User: How can a helical binder cover a site that mixes exposed aromatic rings with charged side chains? The target is a polymerase nucleotidyl transferase domain-containing protein from a Candidatus Acetothermia bacterium, and the starting design is an 85-residue minibinder.

Target sequence: MGTSLAERREQCAAALERALELAISRLAELPEVEKLVVFGSYQRGSRDLFTDLDLLVVIRSTEGFLERMQRLYGLLAGTGVDLDLFAYTPEEIEENMSRPFFRRILAEGEVIHEKRG

Starting binder sequence: MNKEIKDRIIKLVEAIKLNLKILKKIFKQYVIIFVENVGGDDDFDDEDEEMLEKLLKEFRKAREEVEKTNEKYLKELEKLIKKLQ

Computed backbone of the complex, before any changes:
Amino acid sequence: MGTSLAERREQCAAALERALELAISRLAELPEVEKLVVFGSYQRGSRDLFTDLDLLVVIRSTEGFLERMQRLYGLLAGTGVDLDLFAYTPEEIEENMSRPFFRRILAEGEVIHEKRG
Amino acid sequence: MNKEIKDRIIKLVEAIKLNLKILKKIFKQYVIIFVENVGGDDDFDDEDEEMLEKLLKEFRKAREEVEKTNEKYLKELEKLIKKLQ
């Protein structure tokens, strides 16, 4: 029972989209989450078995970096969703604007959730 | 009673696994940030070395904190397993 390459790509794309939608639904419910930005291979259109979901989470928090990561990944625990979460406060984003990694995310990334007034 | 104990055991195991996964994610993240920052041209200078040392120091701190937390979870697991006997 062979699945065509086109069918496999469609299945991967659907799985990635479903995973991203679930992550958004869990993370966007937090009032302290100000913005979600997808970047990396998924944002560039990759939809295969090697496609990573890279997600910047701009979040207001007084937690240290580890505590933030533990809390956010805890919201996704048990769902089977596996993403790379980059969790930073607005202040930390501002402090790191000059670094190449952050400049690329802000230039190339797609804002998929943002609290708007 | 035994169902409640078994449920707590499962939650503790999942918490330990999650902490280890997060530690791996943090390491991967720091590698990505460092590699992106170094660029390709005339590559590794004192500023890059200082950044790497800072990222490694932060990772060691996170690892130590996870180790402490997971040790507490392991001790609780030992107590719960004894209650099932």

Model: It has to bury nonpolar surface while giving nearby polar groups partners to replace water. The binder's first helix runs across target Tyr73, Met69, Phe65, Phe86 and Phe101, and its lysines meet target Asp52, Asp82 and Asp84. The second helix rests on target Leu66 and passes near target Arg99. All structures and effects on binding here are computed, not measured.

User: What does K21A+I33V do to the starting design?

Model: This variant is predicted to impair binding, so the start remains the running best. Binder Ala21 loses the lysine's salt bridge to target Asp82, and binder Leu18 comes off target Tyr73. Binder Val33 keeps target Phe101 and adds Phe86. The losses may outweigh the new packing, but the effects of the two mutations cannot be separated.

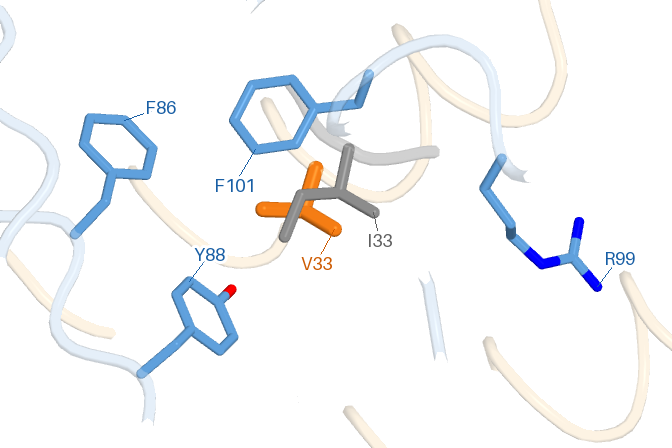
I33V, with the old side chain in gray, the new one in orange and target Phe86, Tyr88, Arg99 and Phe101 in blue. Here and below, any dashes link polar atoms that lie close in one sampled model; the text counts only contacts that most of the models share.

User: What about M51L, in the second helix?

Model: M51L is predicted to improve binding and becomes the running best. The methionine only grazes target Arg99, whereas leucine packs against it, and binder Ile33 gains contact with target Phe102. The branched side chain may sit better against the nonpolar stretch of the arginine.

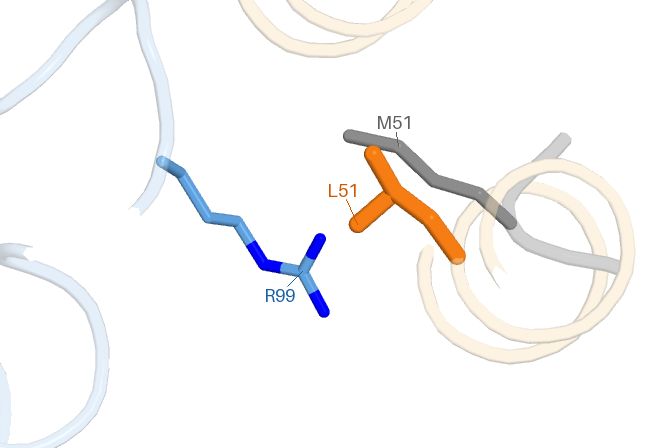
M51L beside target Arg99.

User: And adding A62Y?

Model: Binding is predicted to improve, so the running best now carries M51L+A62Y. From the second helix, binder Ala62 reaches only target Leu66, while tyrosine covers both Leu66 and Phe65. Its ring probably buries more of this hydrophobic patch.

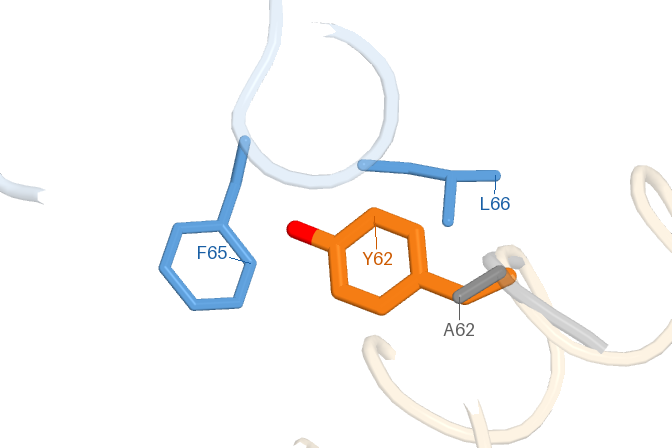
A62Y with target Phe65 and Leu66.

User: How does I32V+I33L fare?

Model: The pair is predicted to impair binding and is dropped. In the first helix, binder residue 32 still touches target Phe101, and residue 33 still touches Phe101 and Phe102. These unchanged contacts do not explain the result.

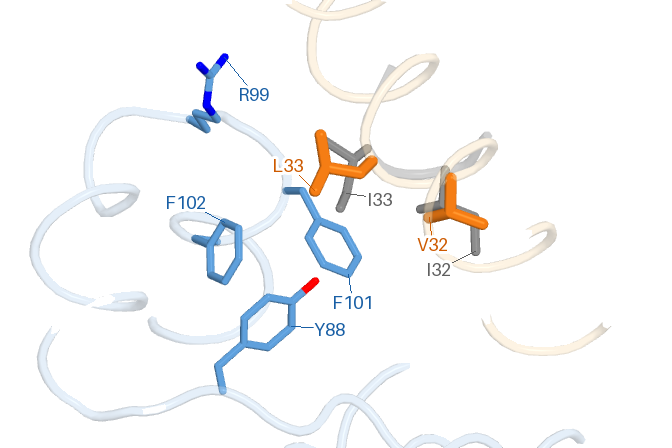
I32V+I33L with target Tyr88, Arg99, Phe101 and Phe102.

User: What happens with N37E?

Model: Predicted binding stays about the same, and the running best is unchanged. Binder Asn37, in the first helix, hydrogen-bonds to target Arg99, and glutamate makes a salt bridge instead. The cost of taking water from the charges may offset their attraction.

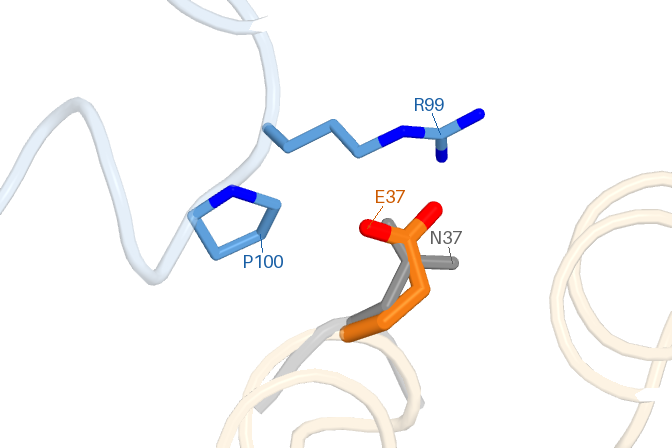
N37E near target Arg99 and Pro100.

User: And A15K+I32M?

Model: This is predicted to make little difference and is not carried forward. Neither alanine nor lysine at binder position 15 has a lasting contact with the target. Binder Met32 keeps target Phe101 and also reaches Phe86, with no evident benefit to the variant.

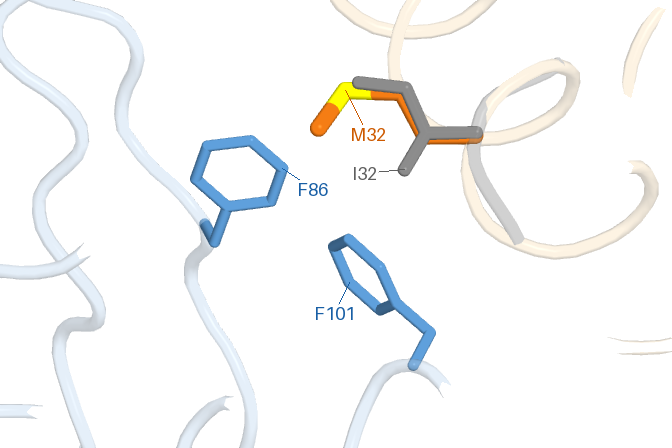
I32M with target Phe86 and Phe101.

User: What does L18V do?

Model: It is predicted to impair binding, so leucine stays. Binder Leu18, in the first helix, lies against target Tyr73, a contact that valine loses. Valine is probably too short to reach the ring, and it is also less favorable in helices.

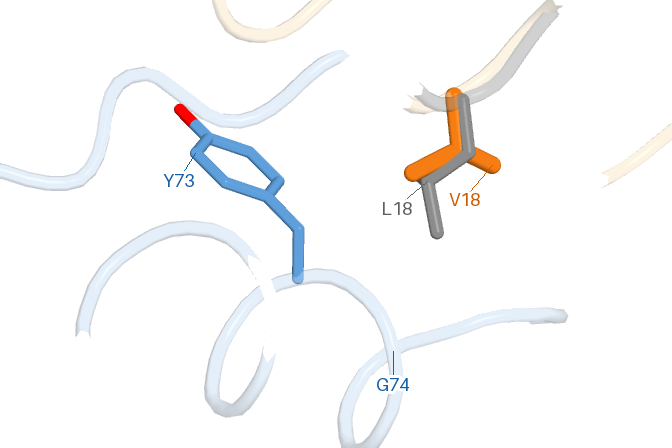
L18V near target Tyr73 and Gly74.

User: What about reversing a charge with E65K?

Model: Binding is predicted to be essentially unchanged, and glutamate is retained. Binder Glu65 sits near the like charge of target Glu67, and lysine turns that pairing into a salt bridge. Both side chains lean on target Leu66, which may matter more here than their charge.

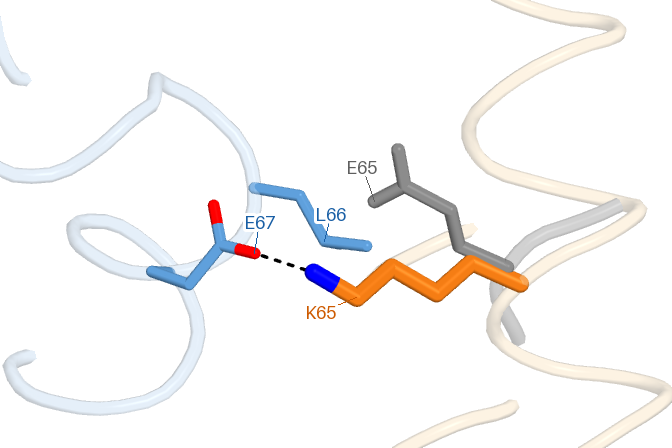
E65K with target Leu66 and Glu67.

User: How does L18V+F34I compare with the running best?

Model: It is predicted to impair binding severely and is set aside. The binder cannot be placed reliably, so its new contacts are unknown. L18V alone loses target Tyr73 but costs less, suggesting that F34I adds harm. Binder Phe34 has no stable target contact, so its role could lie in the binder's own fold.

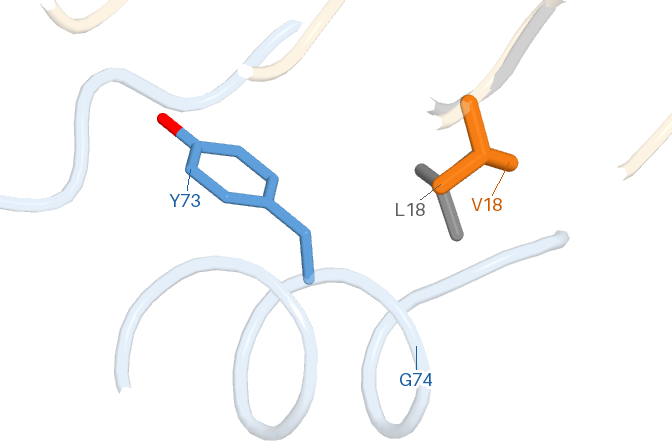
L18V near target Tyr73 and Gly74, with the variant overlaid on the earlier design's pose.

User: And Q29A+E36P?

Model: These mutations are predicted to impair binding greatly, and neither is kept. Binder Gln29 hydrogen-bonds to target Tyr88 and the backbone of Leu85. Alanine loses the Leu85 bond, though it still touches Phe86 and bonds to Tyr88 through its own backbone. Binder Pro36 gives up the glutamate's packing on target Phe101 and salt bridge to Arg104, and only brushes Arg99. The binder also shifts on the target. Proline may distort the first helix, but both mutations could contribute.

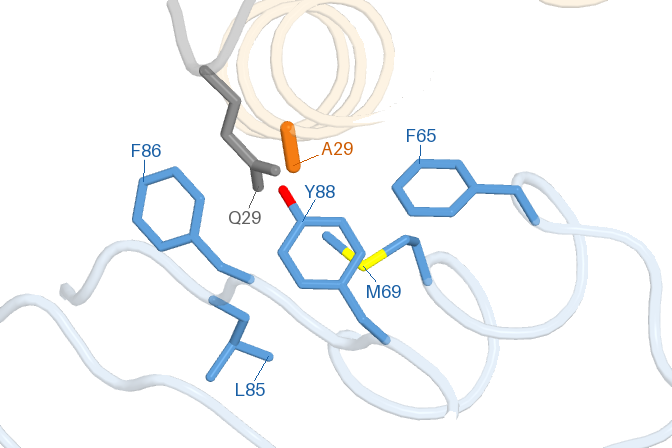
Q29A with target Phe65, Met69, Leu85, Phe86 and Tyr88.

User: What comes of K21T+L51Q?

Model: The variant is predicted to impair binding sharply, so the running best stands. Binder Thr21 loses the lysine's contact with target Tyr73 and its salt bridge to Asp82, while binder Gln51 hardly reaches target Arg99. Hydrogen bonds from binder Gln29 to target Tyr88 and from binder Asn37 to target Arg99 also disappear. Weakening two separate regions may explain the size of the effect.

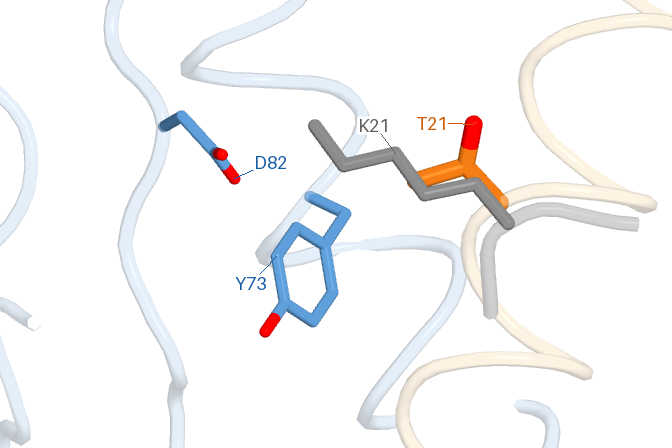
K21T near target Tyr73 and Asp82.

User: What about E14Q?

Model: No appreciable change in binding is predicted, and it is not adopted. Binder position 14 stays out of steady contact with either side chain. The hydrogen bond from binder Asn37 to target Arg99 is lost, apparently at little cost.

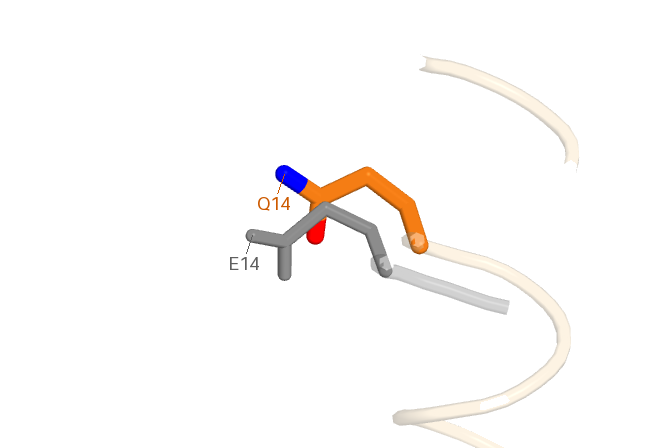
E14Q, with no target residue close enough to be drawn.

User: How does Q29M fare?

Model: Q29M is predicted to impair binding, so glutamine remains. Methionine lies against target Phe65, Phe86 and Tyr88 but loses the hydrogen bonds to Tyr88 and the Leu85 backbone. The bond from binder Asn37 to target Arg99 goes too. Despite its aromatic surroundings, position 29 seems to need a group that satisfies the polar atoms of the target's strand.

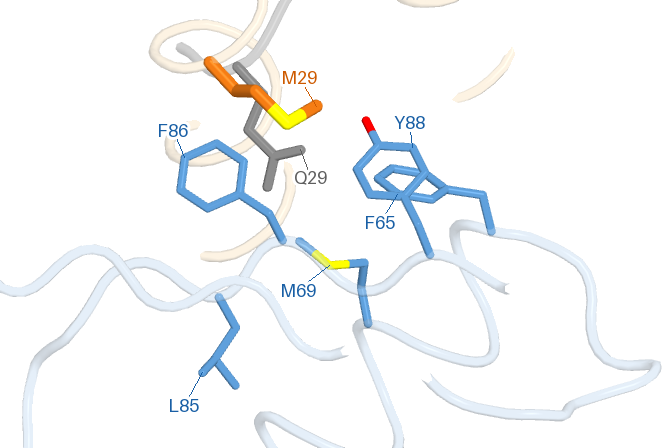
Q29M among target Phe65, Met69, Leu85, Phe86 and Tyr88.

User: And I32L?

Model: Predicted binding holds level, and isoleucine stays. Like methionine, binder Leu32 adds target Phe86 to the existing Phe101 contact. The position seems to tolerate several hydrophobic side chains of similar size without rewarding the extra contact.

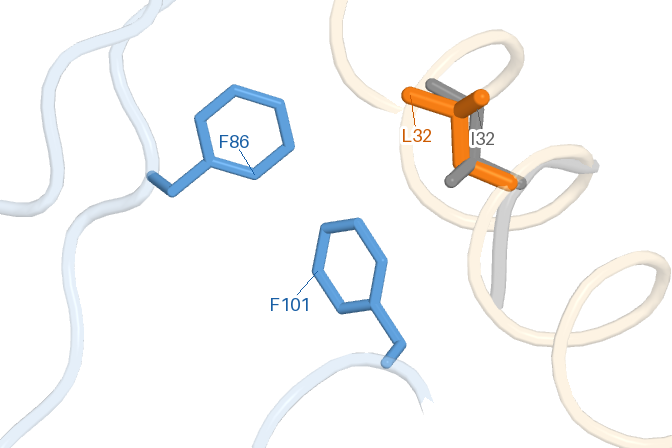
I32L with target Phe86 and Phe101.

User: What does V66Y do?

Model: It is predicted to impair binding severely and is discarded. Binder Val66, in the second helix, rests on target Leu66, but the tyrosine variant has no dependable modelled arrangement. A plausible reason is that a large ring has no room here.

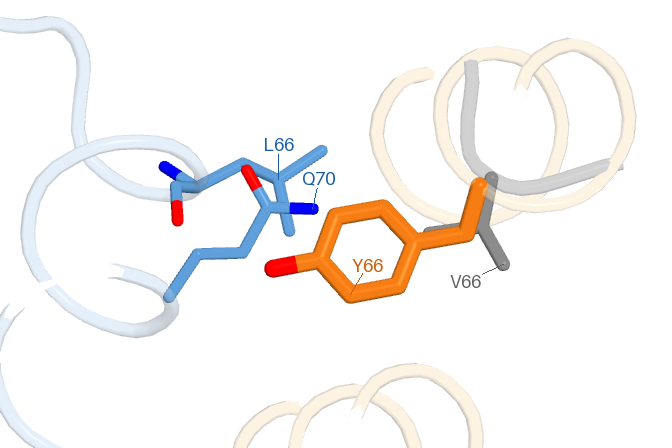
V66Y near target Leu66 and Gln70, with the variant overlaid on the earlier design's pose.

User: What about L18G+K28E?

Model: Together they are predicted to impair binding greatly, and both are dropped. Binder Gly18 loses target Tyr73, binder Glu28 loses the lysine's salt bridges to target Asp52 and Asp84, and the binder moves. Glycine can loosen a helix and glutamate probably repels those aspartates, though each mutation's share is unknown.

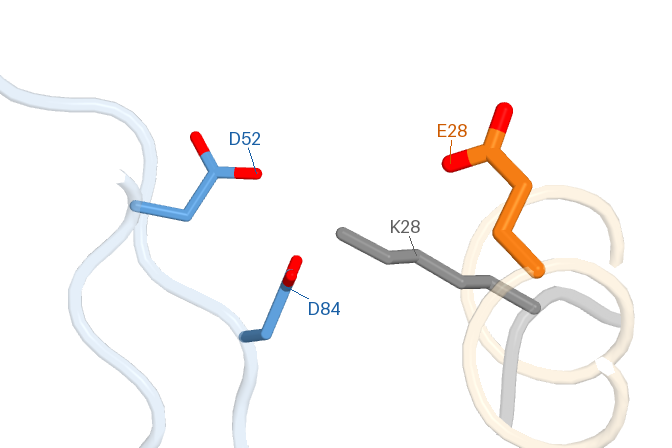
K28E near target Asp52 and Asp84.

User: And Q29P+L51M?

Model: This combination is predicted to impair binding heavily, leaving the running best as it is. No trustworthy complex emerges. Proline cannot supply the side-chain hydrogen bonds of binder Gln29 and may kink the first helix, while L51M undoes an earlier gain beside target Arg99.

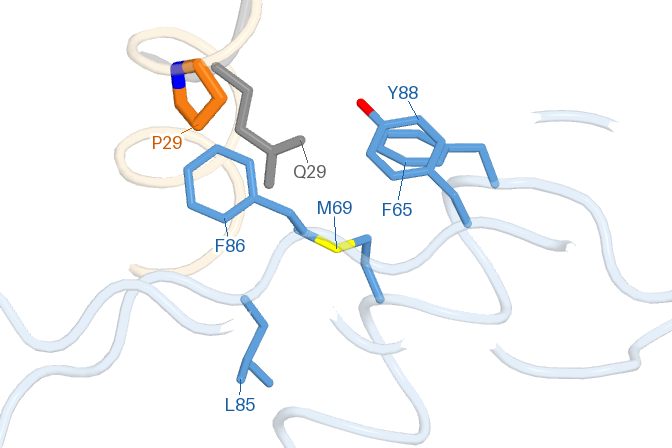
Q29P near target Phe65, Met69, Leu85, Phe86 and Tyr88, with the variant overlaid on the earlier design's pose.

User: How does I22V+N37E fare?

Model: It is predicted to improve binding, and both mutations join the running best. Binder Val22, in the first helix, keeps the isoleucine's contacts with target Met69, Gln70 and Tyr73. Binder Glu37 replaces a hydrogen bond to target Arg99 with a salt bridge, while binder Leu51 leaves that arginine. Binder Leu18 now reaches target Gly74, and binder Ile26 reaches target Met69. Since N37E alone changes little, I22V appears responsible, by itself or in concert with it. The smaller side chain may let the helix settle closer.

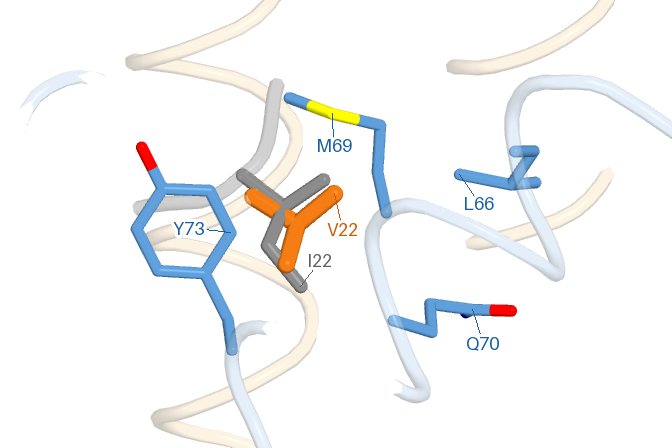
I22V with target Leu66, Met69, Gln70 and Tyr73.

User: What happens with Y62L?

Model: Y62L is predicted to impair binding, so tyrosine is kept. Binder Leu62 holds target Leu66 but loses Phe65, and binder Tyr30 loses that ring as well. Neither alanine nor leucine reaches Phe65, which suggests that tyrosine's advantage lies in spanning both target residues.

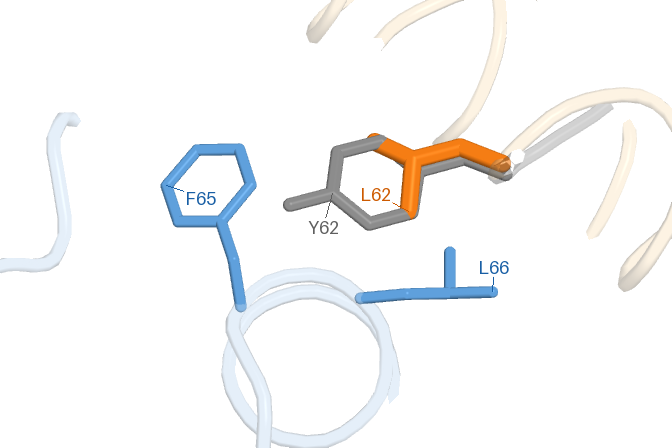
Y62L with target Phe65 and Leu66.

User: Which design is best overall, and what does this target want from a binder?

Model: The best carries I22V+N37E+M51L+A62Y. It is predicted to improve binding greatly over the start, and its interface is modelled with confidence.

Final binder sequence: MNKEIKDRIIKLVEAIKLNLKVLKKIFKQYVIIFVEEVGGDDDFDDEDEELLEKLLKEFRKYREEVEKTNEKYLKELEKLIKKLQ

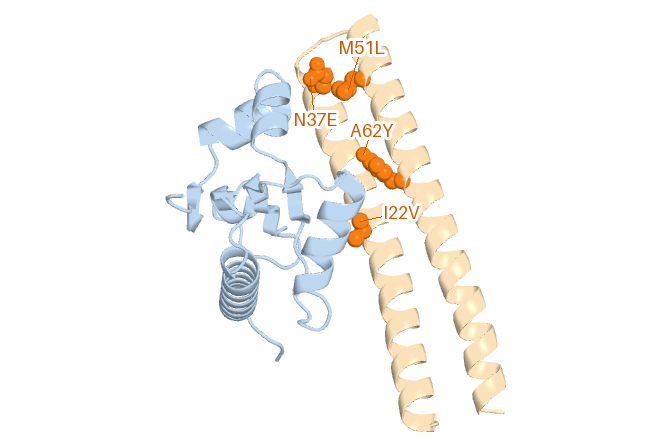
The final complex, with the target in pale blue, the binder in pale orange and the side chains that differ from the start as orange spheres.

The predictions favor hydrophobic side chains of well-matched size along the target helix that carries Phe65, Leu66, Met69 and Tyr73. On the binder, that means leucine's reach at 18, a compact valine at 22 (seen only alongside Glu37), tyrosine at 62 and valine at 66, with Ile26 and Tyr30 completing the patch. Binder Ile32 and Ile33 cover target Phe101, and position 32 accepts similar hydrophobic residues. Leucine is favored over methionine at binder position 51, although its contact with target Arg99 is absent from the final complex.

For the polar surface, the predictions favor glutamine at binder position 29, hydrogen-bonded to target Tyr88 and the Leu85 backbone. Binder Lys25 and Lys28 pair with the target's aspartates, binder Lys21 lies on target Tyr73, and binder Glu36 pairs with target Arg104, though no single mutation isolates their value.

The predictions argue against shortening binder residue 18, placing a bulky ring at 66 or trading the hydrogen bonds at 29 for nonpolar contact. With less certainty, they also disfavor proline or glycine in the first helix and an acidic side chain facing the aspartates. A new salt bridge at binder position 37 or 65 brings little predicted gain alone, so the favored binder is one that fits the hydrophobic patches closely while keeping its hydrogen bonds to the target's strand.